# Sequence changes in a nanobody against the ribosomal protein eL38

The nanobody covers a strongly basic face of eL38, a protein of the large ribosomal subunit. Lysines and arginines dominate this surface, broken by small patches of hydrophobic side chains on neighbouring strands and loops. No laboratory measurement was made: the structures were predicted, and each effect was judged from how the model rated the interface.

Target, eL38: MFQPRSPRLVAMPRKIEEIKDFLLTARRKDAKSVKIKKNKDNVKFKVRCSRYLYTLVITDKEKAEKLKQSLPPGLAVKELK

Starting nanobody: QVQLVESGGGLVQAGASLRLSCAASGSGAGADNNEMGWYRQAPGKQRELVAAIESDGRDINYADSVKGRFTISRDRAKNMVYLQMNSLKPEDTAVYYCNFELVRGGSVDYSWGQGTQVTVSS

Backbone model:
Amino acid sequence: MFQPRSPRLVAMPRKIEEIKDFLLTARRKDAKSVKIKKNKDNVKFKVRCSRYLYTLVITDKEKAEKLKQSLPPGLAVKELK
Amino acid sequence: QVQLVESGGGLVQAGASLRLSCAASGSGAGADNNEMGWYRQAPGKQRELVAAIESDGRDINYADSVKGRFTISRDRAKNMVYLQMNSLKPEDTAVYYCNFELVRGGSVDYSWGQGTQVTVSS
């Protein structure tokens, strides 16, 4: 018996787990904007590209502030409540 | 674990409308700080975002190719997301997948539906 392939192997958006990968994505020519949402226990960053949304979640508020300051200067950034 | 069930797909003529629905259930479906959306995959192509909406209903994203034609909406109380698809074109033909993005601690978990086929004939 074979098992069906897991849907996650073909899923988009791709999971971003590291700050460096989020920054590389935000520097892409097709990156349009970043949205930042501060939650009680984490900060969520989303970058909108032409076809995809990419999400990074950070629990360390100092690292989140550092990432915010490292975003490309020409990229539209919106902080959500 | 969030479980997703899509409905509303079918075969229609160009210019017609369809409404897709997705019900989220299970552990985490009622959690704060989540995002639901629709992605599609045509044969031989990569899965791509169609529309996404955050749990508060105010942050909405659309693919450029569907802006003005598709509307995503959400019933937070029923854990439902909808995609109203108007002015359908043959290039909208794809399997449409419901997606649930759940933030858990320092990570993001994704759940996907089985997909519903939309076929638009010319």

Residues are numbered sequentially along each chain. In the starting model, binder acids faced target lysines: Glu35 in CDR1 paired with Lys46, Glu54 in CDR2 with Lys44, Asp59 in CDR2 with Lys35, and Glu101 in CDR3 with Lys44 and Lys46. At the other edge, the binder's Tyr110 and Trp112 lay against the target's N-terminal strand, around Ala11 to Lys15, while binder Val103 and Val108 met the target's Val57. Each variant below was compared with the template, the best-ranked design at that point.

## 1. Glu35→Phe and Asp59→Phe

The first variant replaced two binder acids with phenylalanine. In the template, Glu35 formed a salt bridge with the target's Lys46; Asp59 formed one with Lys35 and also packed against Lys35 and Leu80. The variant ranked far worse, and the starting design remained the template. The model could not place the complex with confidence, so no new contacts can be described. One likely cost is the lost charge pairing at Glu35, although the two changes cannot be separated here.

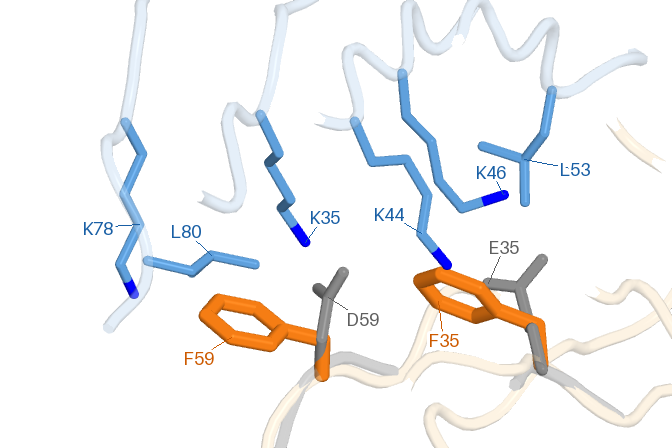
Glu35→Phe and Asp59→Phe laid onto the earlier pose, with the old side chains gray, the new ones orange and target residues including Lys35, Lys46 and Leu80 blue. In every panel, a dashed line is a polar contact in that particular model; the description keeps to bonds found in a majority of the models.

## 2. Glu35→Gly and Tyr110→His

Here Glu35, the partner of the target's Lys46, became glycine, and Tyr110 in CDR3, which packed on the target's Pro13 and Lys15, became histidine. This variant also ranked far worse, leaving the template unchanged. Its predicted pose was too uncertain to read contacts from. Glycine has no side chain to offer Lys46, which may have contributed, but the part played by histidine remains open.

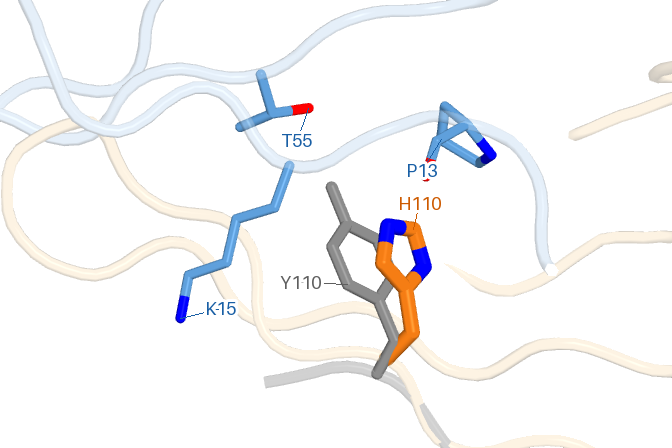
Tyr110→His laid onto the earlier pose, near target residues Pro13, Lys15 and Thr55.

## 3. Glu35→Pro

A single change put proline at position 35 of the binder, in place of the glutamate that paired with the target's Lys46. The variant ranked worse, and the template stayed as it was. Again the model settled on no trustworthy arrangement. With no second change to share the blame, the result counts against proline itself, probably because it is uncharged and cannot answer a lysine.

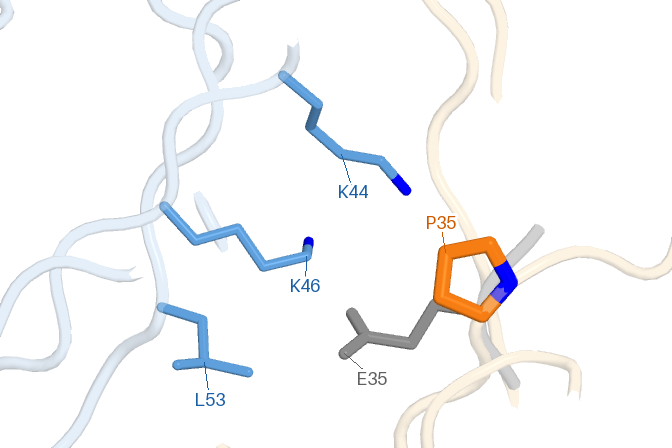
Glu35→Pro laid onto the earlier pose, near target residues Lys44, Lys46 and Leu53.

## 4. Asp59→His

Asp59 alone was changed to histidine, removing the acid that bridged to the target's Lys35 and packed on Lys35 and Leu80. This variant ranked better and became the new template. His59 packed on the target's Lys78 and Leu80, and the binder's Tyr110 exchanged its contact with Pro13 for one with Met12. A salt bridge had been given up, so the contacts do not really explain the gain; at most, the histidine ring seems able to share this mixed site of lysine and leucine.

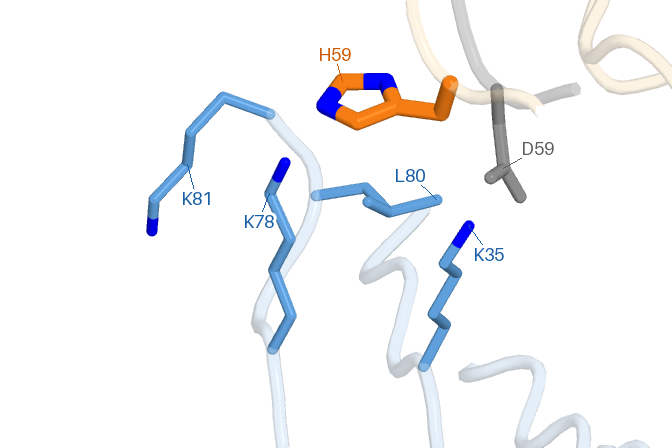
Asp59→His beside target residues Lys35, Lys78, Leu80 and Lys81.

## 5. His59→Tyr

The histidine just installed, which lay against the target's Lys78 and Leu80, was replaced by tyrosine. The variant ranked about level with the template, which was kept. Tyr59 still packed on Leu80 but no longer on Lys78, and the binder's Tyr110 lost its contact with Met12. Both side chains are aromatic with some polar character, which may be why the exchange made so little difference.

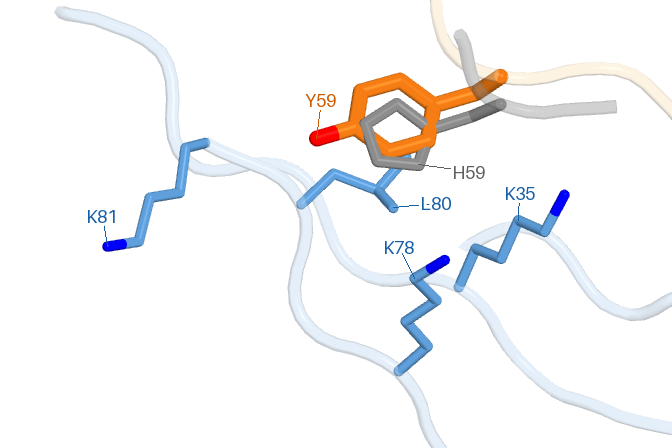
His59→Tyr beside target residues Lys35, Lys78, Leu80 and Lys81.

## 6. Glu35→Leu and Glu54→Asp

Two binder glutamates changed together: Glu35, bridged to and packed on the target's Lys46, became leucine, and Glu54, bridged to Lys44, became the shorter aspartate. The variant ranked far worse, and the template held. No dependable pose emerged. Leucine cannot pair with Lys46, a plausible part of the loss, but whether aspartate at position 54 did harm cannot be told from this pair.

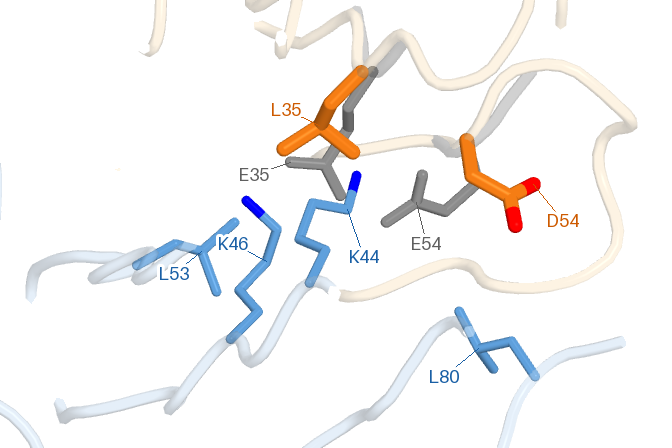
Glu35→Leu and Glu54→Asp laid onto the earlier pose, near target residues Lys44, Lys46, Leu53 and Leu80.

## 7. Glu54→Ile

This time Glu54 changed alone, to isoleucine, in place of the salt bridge with the target's Lys44. The variant ranked far worse and was not carried forward. The model again had no confidence in where the binder sat. Isoleucine is greasy and uncharged, and a site ringed by lysines probably gives it little to replace the lost ionic contact.

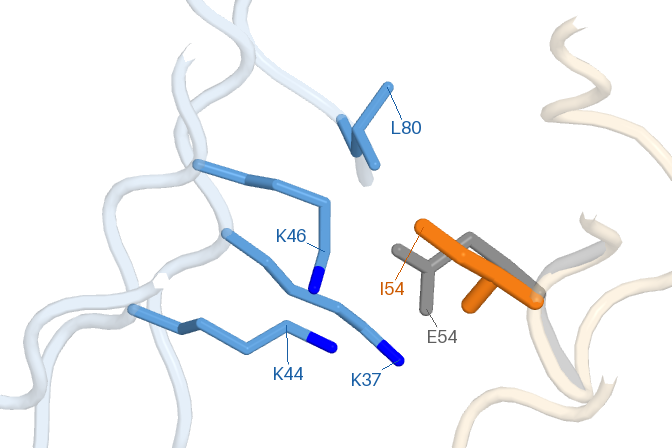
Glu54→Ile laid onto the earlier pose, near target residues Lys37, Lys44, Lys46 and Leu80.

## 8. Asn61→Asp and Glu101→Tyr

Asn61 in CDR2, which packed on the target's Leu53, became aspartate. Glu101 in CDR3, which bridged to Lys44 and Lys46 and both hydrogen-bonded to and packed on Thr55, became tyrosine. The variant ranked far worse, so the template stood. Its pose could not be trusted. Tyrosine lacks the charge that had served two lysines, which probably hurt, though the aspartate may also have played a part.

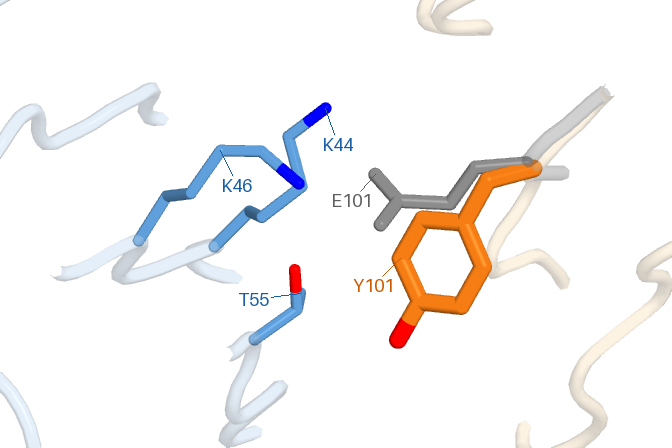
Glu101→Tyr laid onto the earlier pose, near target residues Lys44, Lys46 and Thr55.

## 9. Asn33→Gln

Asn33 in CDR1 hydrogen-bonded to the target's Asn39 and packed on it. Glutamine, the same amide on a longer side chain, took its place. The variant ranked better and became the template. Gln33 kept both contacts with Asn39 and added a hydrogen bond to Asn42. The extra length probably let the same polar group serve more of this polar loop.

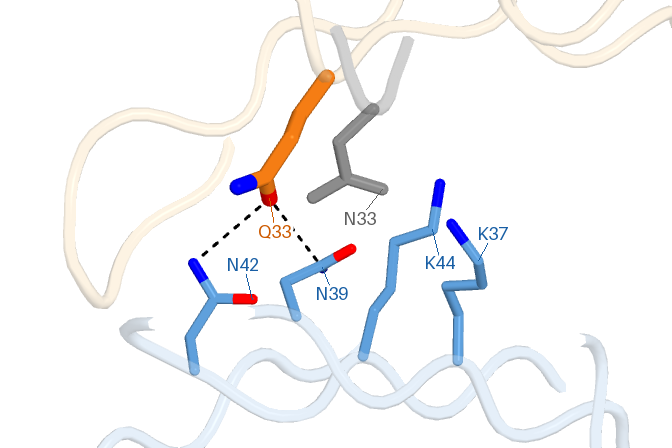
Asn33→Gln beside target residues Lys37, Asn39, Asn42 and Lys44.

## 10. Asn61→Phe and Tyr110→Trp

Asn61, in contact with the target's Leu53, became phenylalanine, while Tyr110, by now packed only on Lys15, became tryptophan. The variant ranked better and was taken as the new template. The pose shifted. Phe61 packed on the target's Arg48, and Trp110 reached Pro13, Arg14, Lys15 and Thr55. Elsewhere, binder Glu35 gained a salt bridge with Lys35, and binder Tyr39 gained Met12 and Pro13 but lost Tyr52. The larger aromatic surface of tryptophan is a likely contributor, but the gain belongs to the pair.

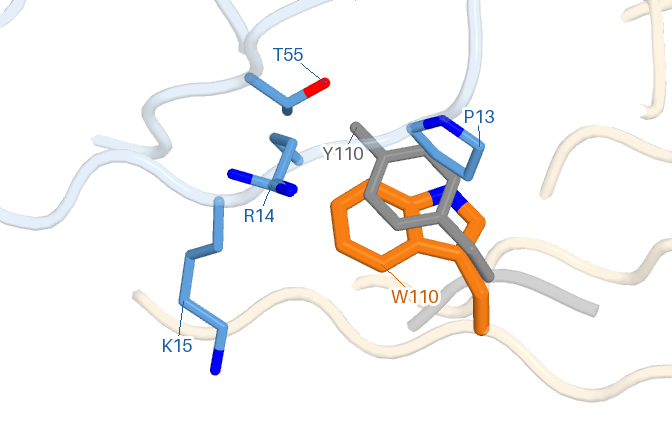
Tyr110→Trp beside target residues Pro13, Arg14, Lys15 and Thr55.

## 11. Ala52→Leu and Gly106→Ser

Ala52 in CDR2 had no lasting contact with the target, and Gly106 in CDR3 only grazed Val57 and Thr59. They became leucine and serine. The variant ranked better and replaced the template. Yet Leu52 made only a marginal contact with the target's Leu53, and Ser106 touched no more than glycine had. Further off, binder Gln33 gained a hydrogen bond to Asp41 and binder Glu48 a salt bridge with Arg8, while Val108 and Asp109 each lost a polar contact with Lys15. These mixed shifts leave the improvement largely unexplained.

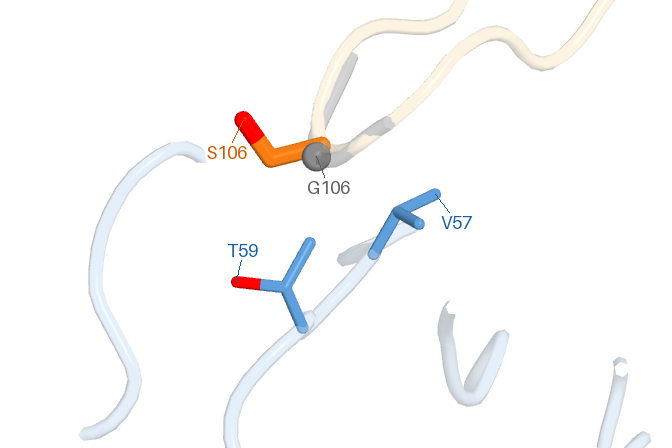
Gly106→Ser beside target residues Val57 and Thr59.

## 12. Ala31→Ser and His59→Asp

Ala31 in CDR1, without a steady target contact, became serine, and His59, packed on the target's Leu80, returned to aspartate. The variant ranked about the same, and the template was retained. Ser31 still met nothing steadily. Asp59 kept Leu80 and formed salt bridges with Lys35 and Lys78, while the binder's Gln33 lost its hydrogen bond to Asn39. The new ionic contacts may have been offset by that loss.

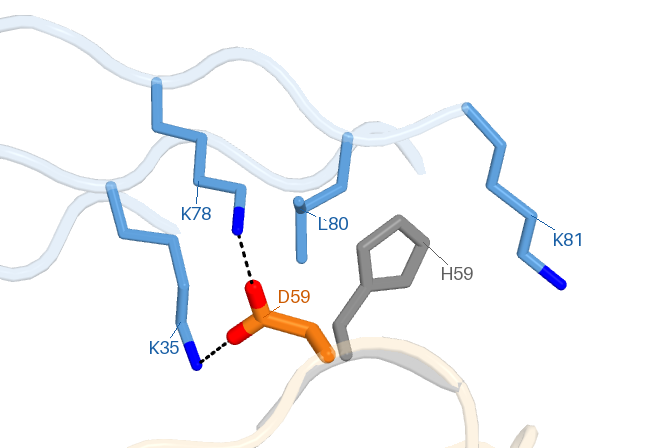
His59→Asp beside target residues Lys35, Lys78, Leu80 and Lys81.

## 13. Glu54→Asn

Glu54 now bridged to the target's Lys35 and Lys44 and packed on Lys37 and Leu80. Asparagine, similar in size but neutral, replaced it. The variant ranked far worse, and the template was unchanged. Confidence in the pose collapsed. Because asparagine is polar and close in size, the missing negative charge is the likeliest reason.

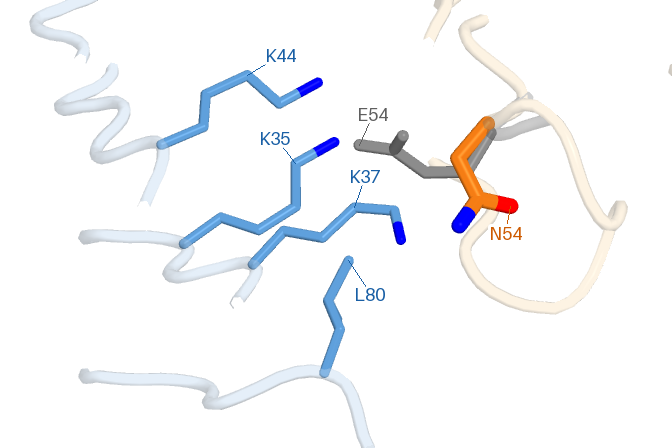
Glu54→Asn laid onto the earlier pose, near target residues Lys35, Lys37, Lys44 and Leu80.

## 14. Ser107→Ala and Val108→Ser

In CDR3, Ser107, which had no steady target contact, became alanine, and Val108, packed on the target's Lys15, Thr55 and Val57, became serine. The variant ranked far worse and was set aside. No reliable placement was predicted. Serine is smaller and more polar than valine, so lost hydrophobic packing is a reasonable suspicion, though the changes came together.

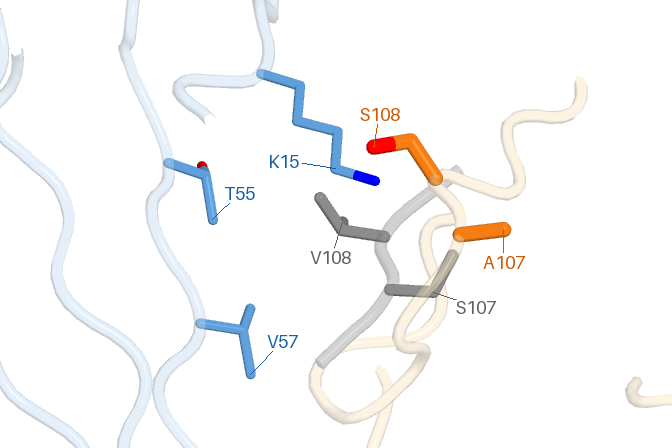
Ser107→Ala and Val108→Ser laid onto the earlier pose, near target residues Lys15, Thr55 and Val57.

## 15. Ser106→Asp

Ser106, lightly touching the target's Val57 and Thr59, became aspartate. The variant ranked worse, and the template remained. Asp106 made the same slight contacts as serine, so nothing at the site itself explains the drop. At a distance, the binder's Gln33 lost its hydrogen bonds to Asn39 and Asp41, which may be part of the answer.

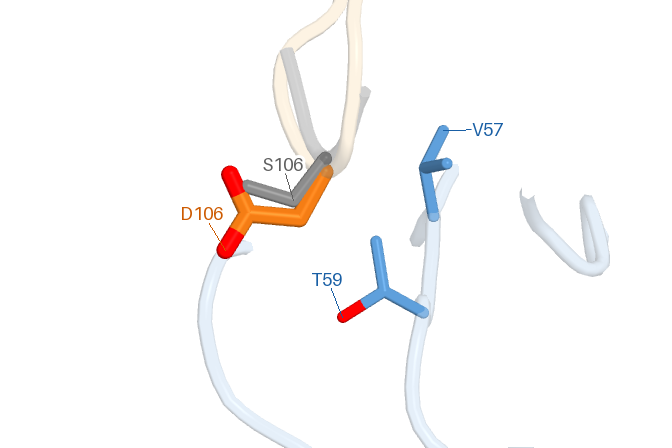
Ser106→Asp beside target residues Val57 and Thr59.

## 16. Gln33→Leu and His59→Tyr

Gln33, hydrogen-bonded to the target's Asn39, Asp41 and Asn42 and packed on Asn39, became leucine; His59, packed on Leu80, became tyrosine. The variant ranked worse, and the template was kept. Leu33 held no steady contact, whereas Tyr59 packed on Lys35, Lys78 and Leu80. New polar contacts from binder Asn34, Glu54 and Ser55 to target lysines did not make up the difference. Leucine cannot hydrogen-bond through its side chain, the probable weakness, especially as tyrosine at 59 had been neutral in an earlier template.

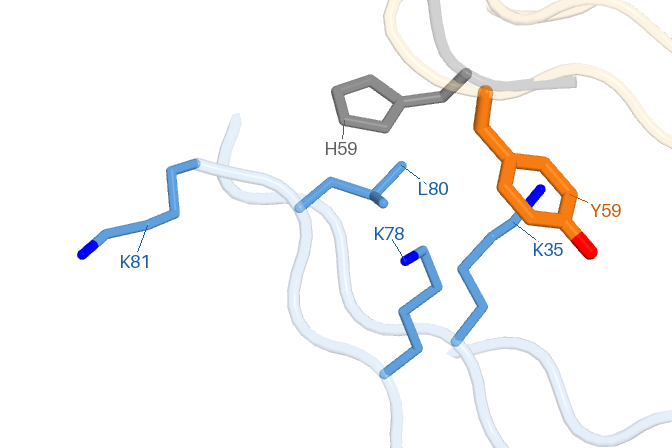
His59→Tyr beside target residues Lys35, Lys78, Leu80 and Lys81.

## The best design and what this target wants

The best design was the variant from section 11, which ranked far better than the starting nanobody. It carried Gln33, Leu52, His59, Phe61, Ser106 and Trp110.

Final nanobody: QVQLVESGGGLVQAGASLRLSCAASGSGAGADQNEMGWYRQAPGKQRELVALIESDGRHIFYADSVKGRFTISRDRAKNMVYLQMNSLKPEDTAVYYCNFELVRGSSVDWSWGQGTQVTVSS

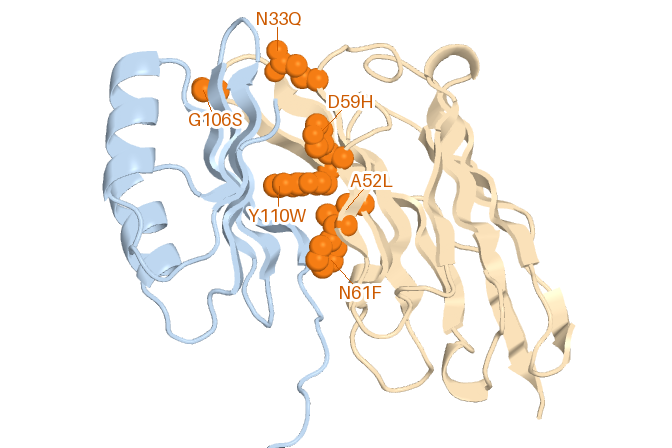
The whole final complex, with the target pale blue, the binder pale orange and the side chains that differ from the start shown as orange spheres.

The predictions favor a binder that meets this basic face with well-placed acids. Glutamate at binder position 54 has the clearest support, since isoleucine and asparagine each failed there alone. Glutamate at 35 is also favored: proline alone ranked worse, and phenylalanine, glycine and leucine all appeared in losing pairs. Glu101 probably matters for the same reason, but it was only changed alongside Asn61.

More negative charge is not automatically better. Aspartate at 106 ranked worse, and position 59 accepted histidine, tyrosine or aspartate with little difference in later templates, although histidine had ranked better than aspartate at first.

Opposite the target's Asn39, Asp41 and Asn42, the predictions favor a long amide at binder position 33; glutamine improved on asparagine, and leucine appeared in a losing pair. Along the N-terminal strand, a broad aromatic at 110 is favored, and at 108 a hydrophobic side chain such as valine, both with the caution that these positions changed only in pairs. What is best avoided is an uncharged replacement for the glutamates that face the lysines.